The target was the bacterial ribosome maturation factor RimP.

Target sequence: MAFKEKVKELLEQGLAEYPNLFLIDLNINDSNKIIITLDGDNGVQLQDCINISRSIDNNLDREEVDFALEVASAGVSLPLKLVRQYKKNIGRTLKIKTATQTIEALLLEVSDQDITVEWSSREPKKIGKGKETVVHNEKIAYAAIQEAIVIIIF

Starting binder sequence: DDDDDDELIDLLEDMLDKLNDSMYLDDAEELFLKLMHKAGNDIKRVEYLFRIVVDDYNDDDDDDDSELLEFFKRMFKRYLKRYKELRQ

Predicted starting complex, target first:
């Protein structure tokens, strides 16, 4: 079995033991450096990274292949890719880019097809001078989302 | 800025301590982002203070190799790399 295929198989077997964890990215370079990025429905702890790392490292033979292995969490900085990631972030503010606009919106609901978000904007009044606050509540299909990132407020 | 170095060191030490207490890694990254914000997004300043914290931890720890310290170094390096890439 080729090295990369064996790593993928071991990763799949390891993740099966922890159903709340899921794979975001597996990268194996030409020097056999393995970088695994995980996320979790309830988050990722240090022990989760260790458990997955051991599931792979303990079943590879370093006398046959020289490799480096690193397991890390997706964290809060990477763009959201999976519905599970949106679900864990309900109640957070997202920066969302679509073909027509970029908004900063509160994530209210998540379904298998779309998200429901809410944001406000200051817009010119239709009658009279000045501006008014307009509240927007919209469903955005995942296909319309070019990028969504959690905004961290300090 | 220089009057905030002690506060930045405290945050770095807090991250290290909390990782030892089964902290969720999302929370560790949020602390890192808070650290960067307080440091005025000064990557070199944060890298310098990080080395001080790591060096002090090594001097005080006579036990076996610290898996925690090696994870902390890798995690921090990864957070810095992500921070640089996302600000590009």

All the structures and binding outcomes that follow were computed, not measured.

Round 1 introduced E29D/E30Q/H37S/E67N into the starting design, the first parent, and was predicted to make it much worse at holding the target. In the binder's second helix, the shorter Asp29 kept its hold on target Gly75, Val76 and Ser77. Uncharged Gln30, however, lost the salt bridge to target Arg92, and Ser37 no longer reached target Phe154. Position 67 had hardly been in contact, so the two losses may have contributed more.

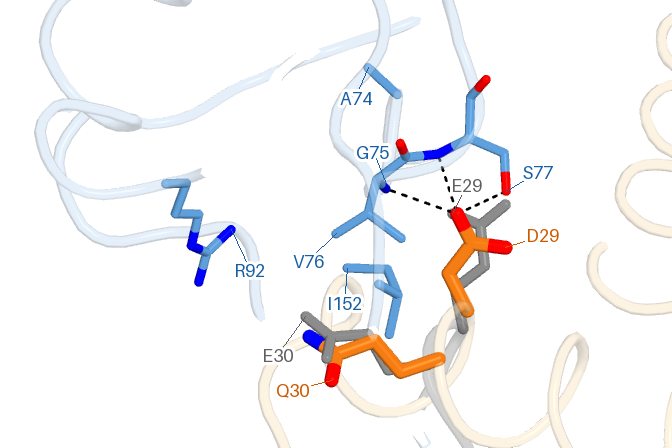
E29D and E30Q near target Val76, Ser77 and Arg92, with old side chains in gray, new ones in orange and target residues in blue. Throughout, dashed lines are the polar contacts of just the one model drawn; a bond that most other predictions lack is treated as absent in the text.

In round 2, modelling M23Y/D26M suggested far poorer binding. No reliable complex emerged, so the new contacts were unknown. The binder's loop residue Met23 had only grazed the target, whereas Asp26 had rested against target Gly75 and Val76 and paired with Lys88. Methionine could not supply that charge, a possible cost despite removing the like charge near target Asp39.

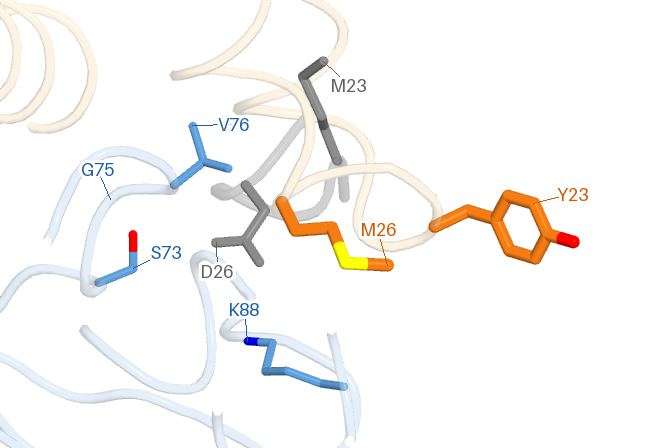
D26M and M23Y with target Ser73, Gly75, Val76 and Lys88.

Introduced in round 3, Y24T/E29K was a large predicted setback. The binder's Tyr24 had lain along target residues Asn42 to Gln45, but threonine covered only Gly43 and Val44. Lys29 kept a hydrogen bond to target Ser77 while losing Gly75 and Val76, and binder Ser22 lost its bond to target Gln45. Two parts of the interface had thinned at once.

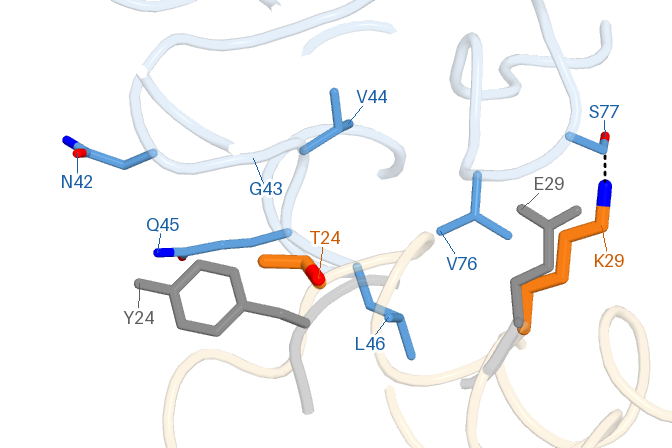
Y24T and E29K beside target Asn42 to Leu46, Val76 and Ser77.

According to the prediction, L25F/R78I in round 4 weakened the binder's hold. At the start of the second helix, Phe25 preserved the backbone hydrogen bond to target Val44 and reached further, to Leu46 and Cys49. In the fourth helix, Ile78 gave up arginine's salt bridge to target Glu70 and most of its contact with Ala72. The ring's extra contacts had not made the pair an improvement.

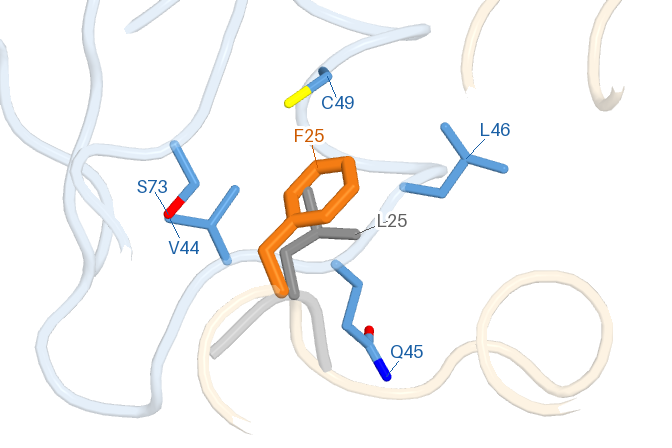
L25F among target Val44, Gln45, Leu46, Cys49 and Ser73.

For E29I/R82K in round 5, the calculation suggested much poorer binding, with no dependable placement on the target. The binder's Glu29 had hydrogen-bonded to target Val76 and Ser77, and its Arg82 to the backbone of target Ser73 and Ala74. Isoleucine has no polar side-chain atoms, and lysine lacks arginine's broad array of hydrogen-bond donors, so either change could have loosened the grip on this stretch.

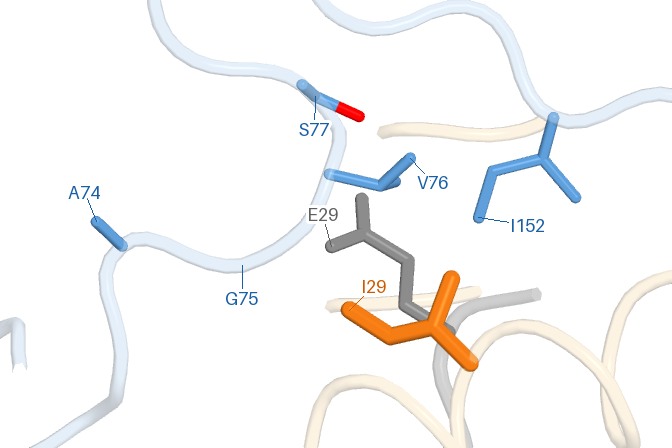
E29I beside target Ala74 to Ser77 and Ile152.

In round 6, E30F/K34A/E67D/R82F was a major setback for predicted binding. Phe30 still touched target Val76 and Ile152 but could not pair with Arg92, and Ala34 lost target Phe154. Phe82 forfeited both of arginine's backbone hydrogen bonds and merely brushed target Ser77. A new salt bridge from binder Asp67 to target Arg54 apparently fell short of compensating.

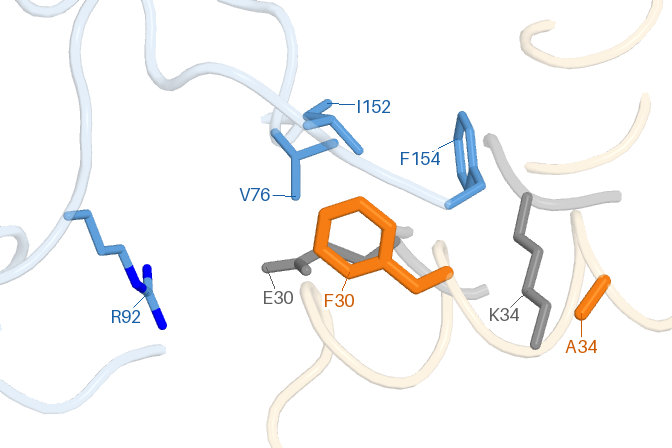
E30F and K34A with target Val76, Arg92, Ile152 and Phe154.

The prediction for round 7 was that Y24N/E29R/E67R/R78F made the binder far worse at holding RimP. The complex was too uncertain to interpret. The mutations removed the ring lying along target Asn42 to Gln45, reversed the charge facing target Val76 and Ser77, and eliminated the partner of target Glu70. No single cause could be separated out.

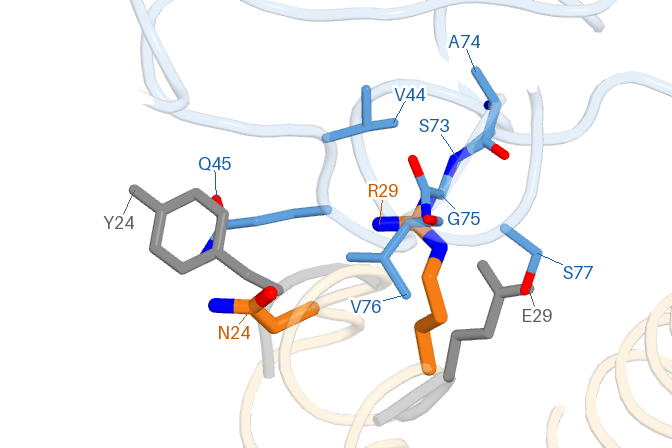
E29R and Y24N laid onto the parent's pose, near target Val44, Gln45 and Ser73 to Ser77.

Evaluating L25Y/D26L/L33F/R74Y in round 8 suggested much poorer binding, again without a trustworthy complex. Binder Leu25 had fitted against target Val44, Gln45 and Ser73, and Leu33 against target Ile152 and Phe154, while Arg74 had scarcely participated. Replacing both leucines with rings may have disturbed those fits, and Leu26 offered no charge for target Lys88.

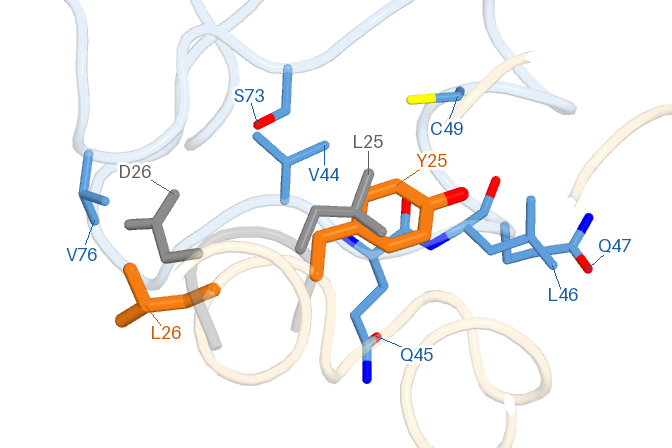
L25Y and D26L laid onto the parent's pose, near target Val44 to Gln47, Cys49, Ser73 and Val76.

In round 9, E29D/H37M/R82A/L86A was a predicted setback. Asp29 still bonded to the target backbone at Val76 and Ser77, and Met37 maintained contact with target Phe154. The two alanines lost steady contact altogether, removing the fourth helix's hold on target Ser73, Ala74, Ser77 and Leu78. These truncations were a plausible cause, although they were not tested alone.

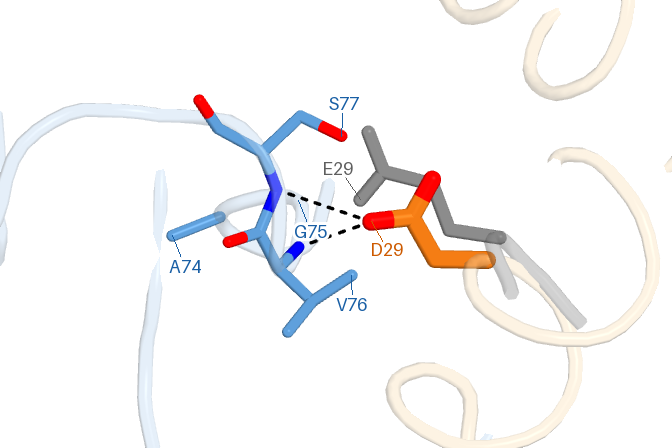
E29D beside target Ala74, Gly75, Val76 and Ser77.

According to the prediction, E7K/S22G/Y24T/L25I in round 10 left the binder's hold about the same, and the parent was retained. Position 7 lay away from the interface. Gly22 kept the hydrogen bond to target Gln45, which needed only backbone atoms from the binder. Thr24 touched only target Gly43, but Ile25 kept leucine's contacts and added target Leu46, so gains and losses may have balanced.

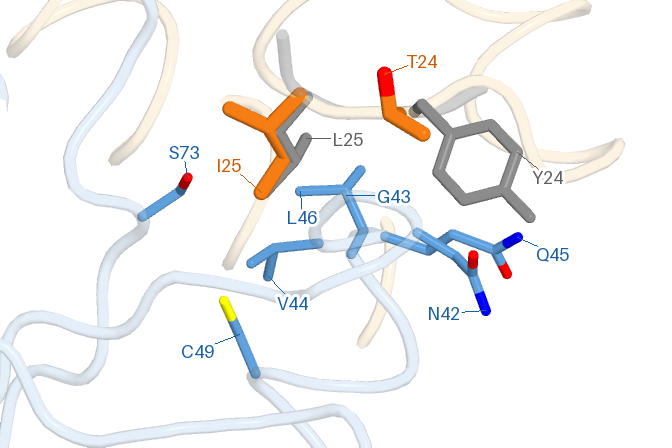
L25I and Y24T beside target Asn42 to Leu46, Cys49 and Ser73.

Modelling Y24T/E30I in round 11 suggested essentially unchanged binding. Thr24 only skimmed the target loop, and Ile30 kept contact with target Val76 and Ile152 while losing the Arg92 salt bridge. Binder Arg74 took over from Arg78 in pairing with target Glu70. Neither the ring at 24 nor the charge at 30 therefore seemed indispensable, and isoleucine was a reasonable match for two aliphatic neighbours.

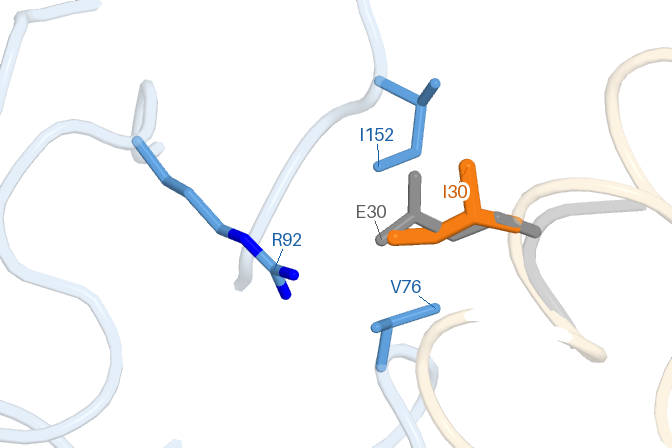
E30I with target Val76, Arg92 and Ile152.

Introduced in round 12, L25V/E29S was about neutral for predicted binding, so the starting design remained the parent. Val25 reproduced leucine's contacts with target Val44, Gln45 and Ser73. Ser29 lost target Ser77 but still touched Gly75 and hydrogen-bonded to the Val76 backbone. A small polar residue could apparently do enough here, although Asp29 had kept that same bond in two poorer designs.

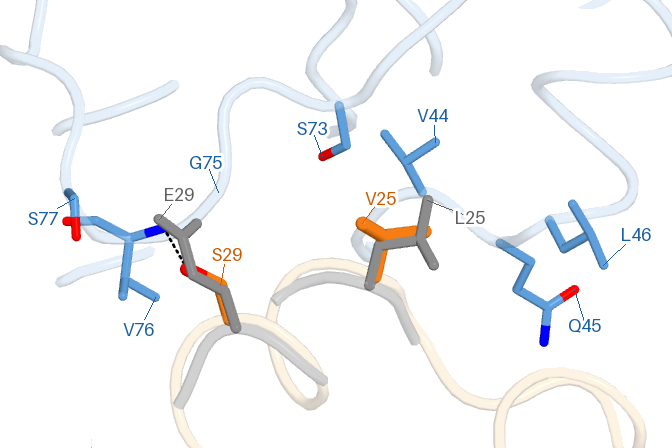
L25V and E29S near target Val44 to Leu46, Ser73 and Gly75 to Ser77.

In round 13, S22G/D62G was predicted to make the binder better at holding the target, and it became the new parent. Gly22 kept the backbone bond to target Gln45, and position 62 made no steady contact before or after. Elsewhere, binder Leu25 gained target Leu46 and binder Phe71 gained target Ile50 and Ser53, while contacts with target Val76, Ser77 and Ile152 thinned. The mutated residues' own contacts did not explain the gain. Two flexible loop glycines may have let the helices settle differently.

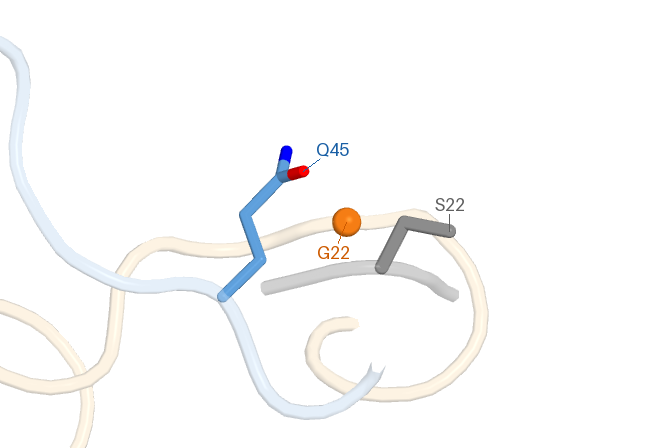
S22G beside target Gln45.

For D26P/E67D in round 14, the calculation suggested poorer binding. Binder Asp26 had provided a salt bridge to target Lys88 and, in this parent, a hydrogen bond to the Val76 backbone. Proline, with neither a charge nor a backbone NH, lost both. Asp67 still paired with target Arg54 but no longer touched Ile50, and binder Arg82 lost its bond to target Ala74.

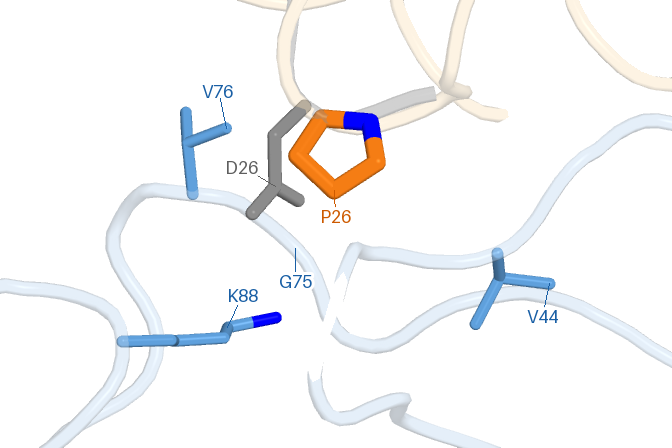
D26P with target Val44, Gly75, Val76 and Lys88.

In round 15, Y24W/L25E/D26L/F71L was a large predicted setback, and no credible complex was obtained. Glu25 put a charge where leucine had met target Val44 and Leu46, and Leu26 again removed the partner of target Lys88. The binder also gained a bulkier ring at 24 and lost the one that had spanned target Leu46, Cys49, Ile50 and Ser53. Any of these changes might have contributed.

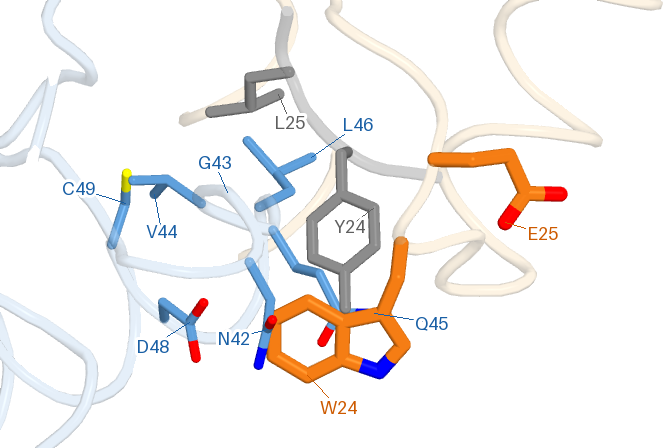
Y24W and L25E laid onto the parent's pose, near target Asn42 to Leu46, Asp48 and Cys49.

According to the prediction, Y24D/E30I/F71Y/R78I in round 16 improved the binder's hold, and all four mutations were carried forward. Asp24 exchanged broad contact for a hydrogen bond to the backbone of target Val44. Ile30 touched both target Val76 and Ile152, and Ile78 lay against target Glu70 and Ala72, each in place of a salt-bridging residue. Tyr71 covered target Leu46 and Ile50, and binder Phe72 and Met75 joined it around Leu46. Tighter hydrophobic packing and new backbone bonds, including one from binder Asp26 to target Gly75, may together have outweighed the lost charges.

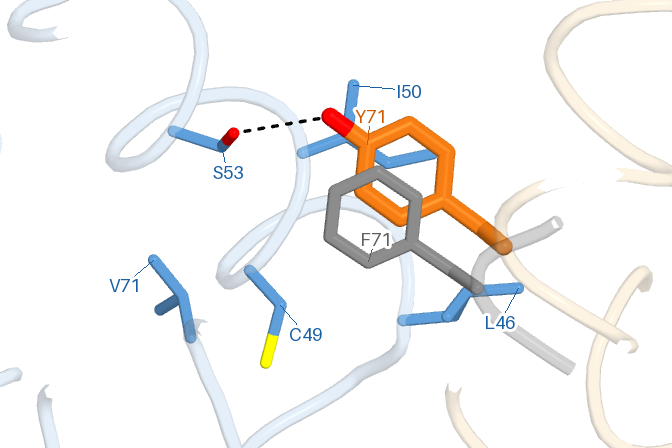
F71Y with target Leu46, Cys49, Ile50, Ser53 and Val71.

Evaluating D24T/L25I in round 17 suggested far poorer binding. Thr24 lost the hydrogen bond to target Val44 and touched only Gly43, while Ile25 kept all of leucine's partners. Nearby, binder Asp26 lost its bond to target Gly75, and both Asp26 and Ile30 lost target Val76. Because Thr24 and Ile25 had been tolerated together in round 10, the likelier inference was that this parent had come to depend on Asp24.

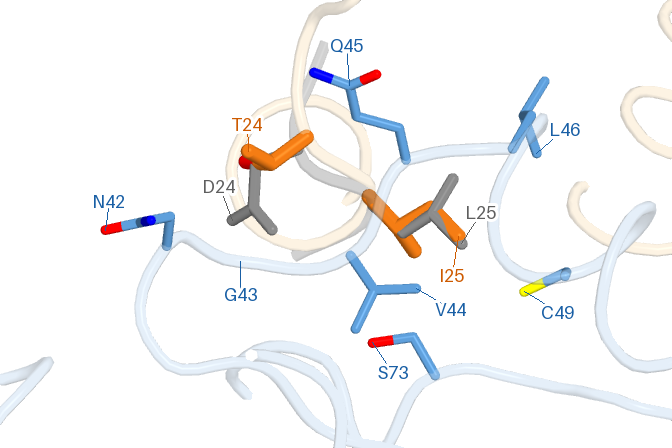
L25I and D24T beside target Asn42 to Leu46, Cys49 and Ser73.

Introduced in round 18, L68V/F72Y/I78L/L86S was a setback for predicted binding. Position 68 remained marginal, but Tyr72 lost target Leu46, as did binder Met75. Leu78 only grazed target Ala72, and Ser86 no longer reached target Ser77. Even conservative substitutions seemed able to loosen the fourth helix's fit when combined.

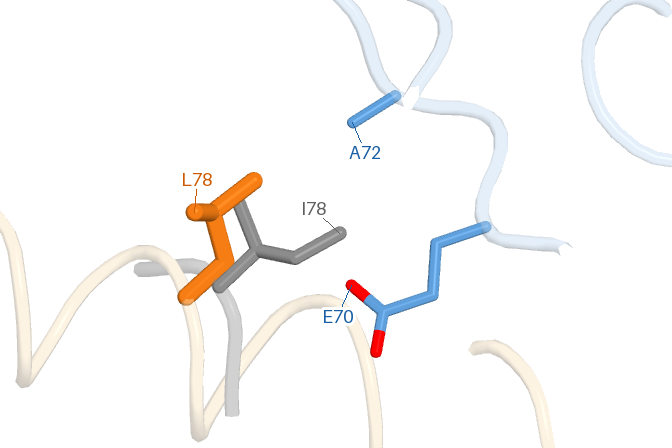
I78L beside target Glu70 and Ala72.

The best design overall was that of round 16, carrying S22G/Y24D/E30I/D62G/F71Y/R78I. It was predicted to bind far better than the starting design, with a confidently modelled interface.

Final binder sequence: DDDDDDELIDLLEDMLDKLNDGMDLDDAEILFLKLMHKAGNDIKRVEYLFRIVVDDYNDDDGDDDSELLEYFKRMFKIYLKRYKELRQ

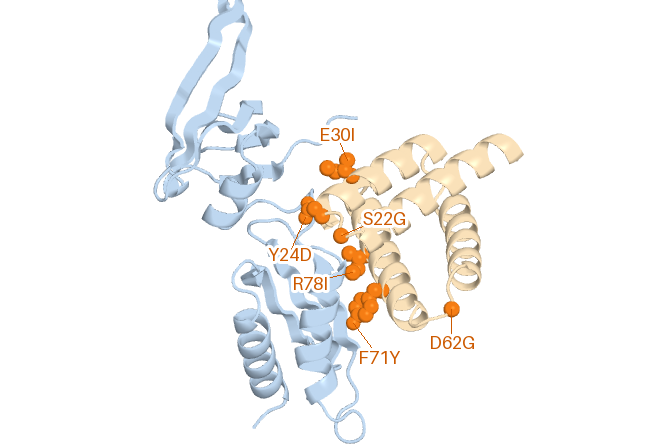
The final complex, with the target in pale blue, the binder in pale orange and side chains that differ from the start as orange spheres.

Taken together, the predictions favored a binder that hydrogen-bonded to RimP's exposed loop backbone and packed against the hydrophobic side chains nearby. At target Val44 and Gln45, this meant backbone bonds from binder positions 22 and 25, aspartate at 24 and an aliphatic side chain at 25. At target Ser73 to Val76, it meant Asp26, which also paired with target Lys88, a hydrogen-bonding residue such as glutamate or serine at 29, and Arg82. Binder Tyr71, Phe72 and Met75 enclosed target Leu46, isoleucines at 30 and 78 met target Val76 and Ala72, and Leu33 and Lys34 covered target Phe154. Binder Asp27 and Glu67 supplied salt bridges to target Arg92 and Arg54, while the original bridges from positions 30 and 78 proved replaceable.

The predictions disfavored designs with a ring or charge at 25, a nonpolar residue at 26, a basic or nonpolar residue at 29, or any tested replacement for Arg82, as well as the one that gave up Asp24 once it was established. Since every mutation was made alongside others, these preferences described combinations and did not isolate the effect of any one residue.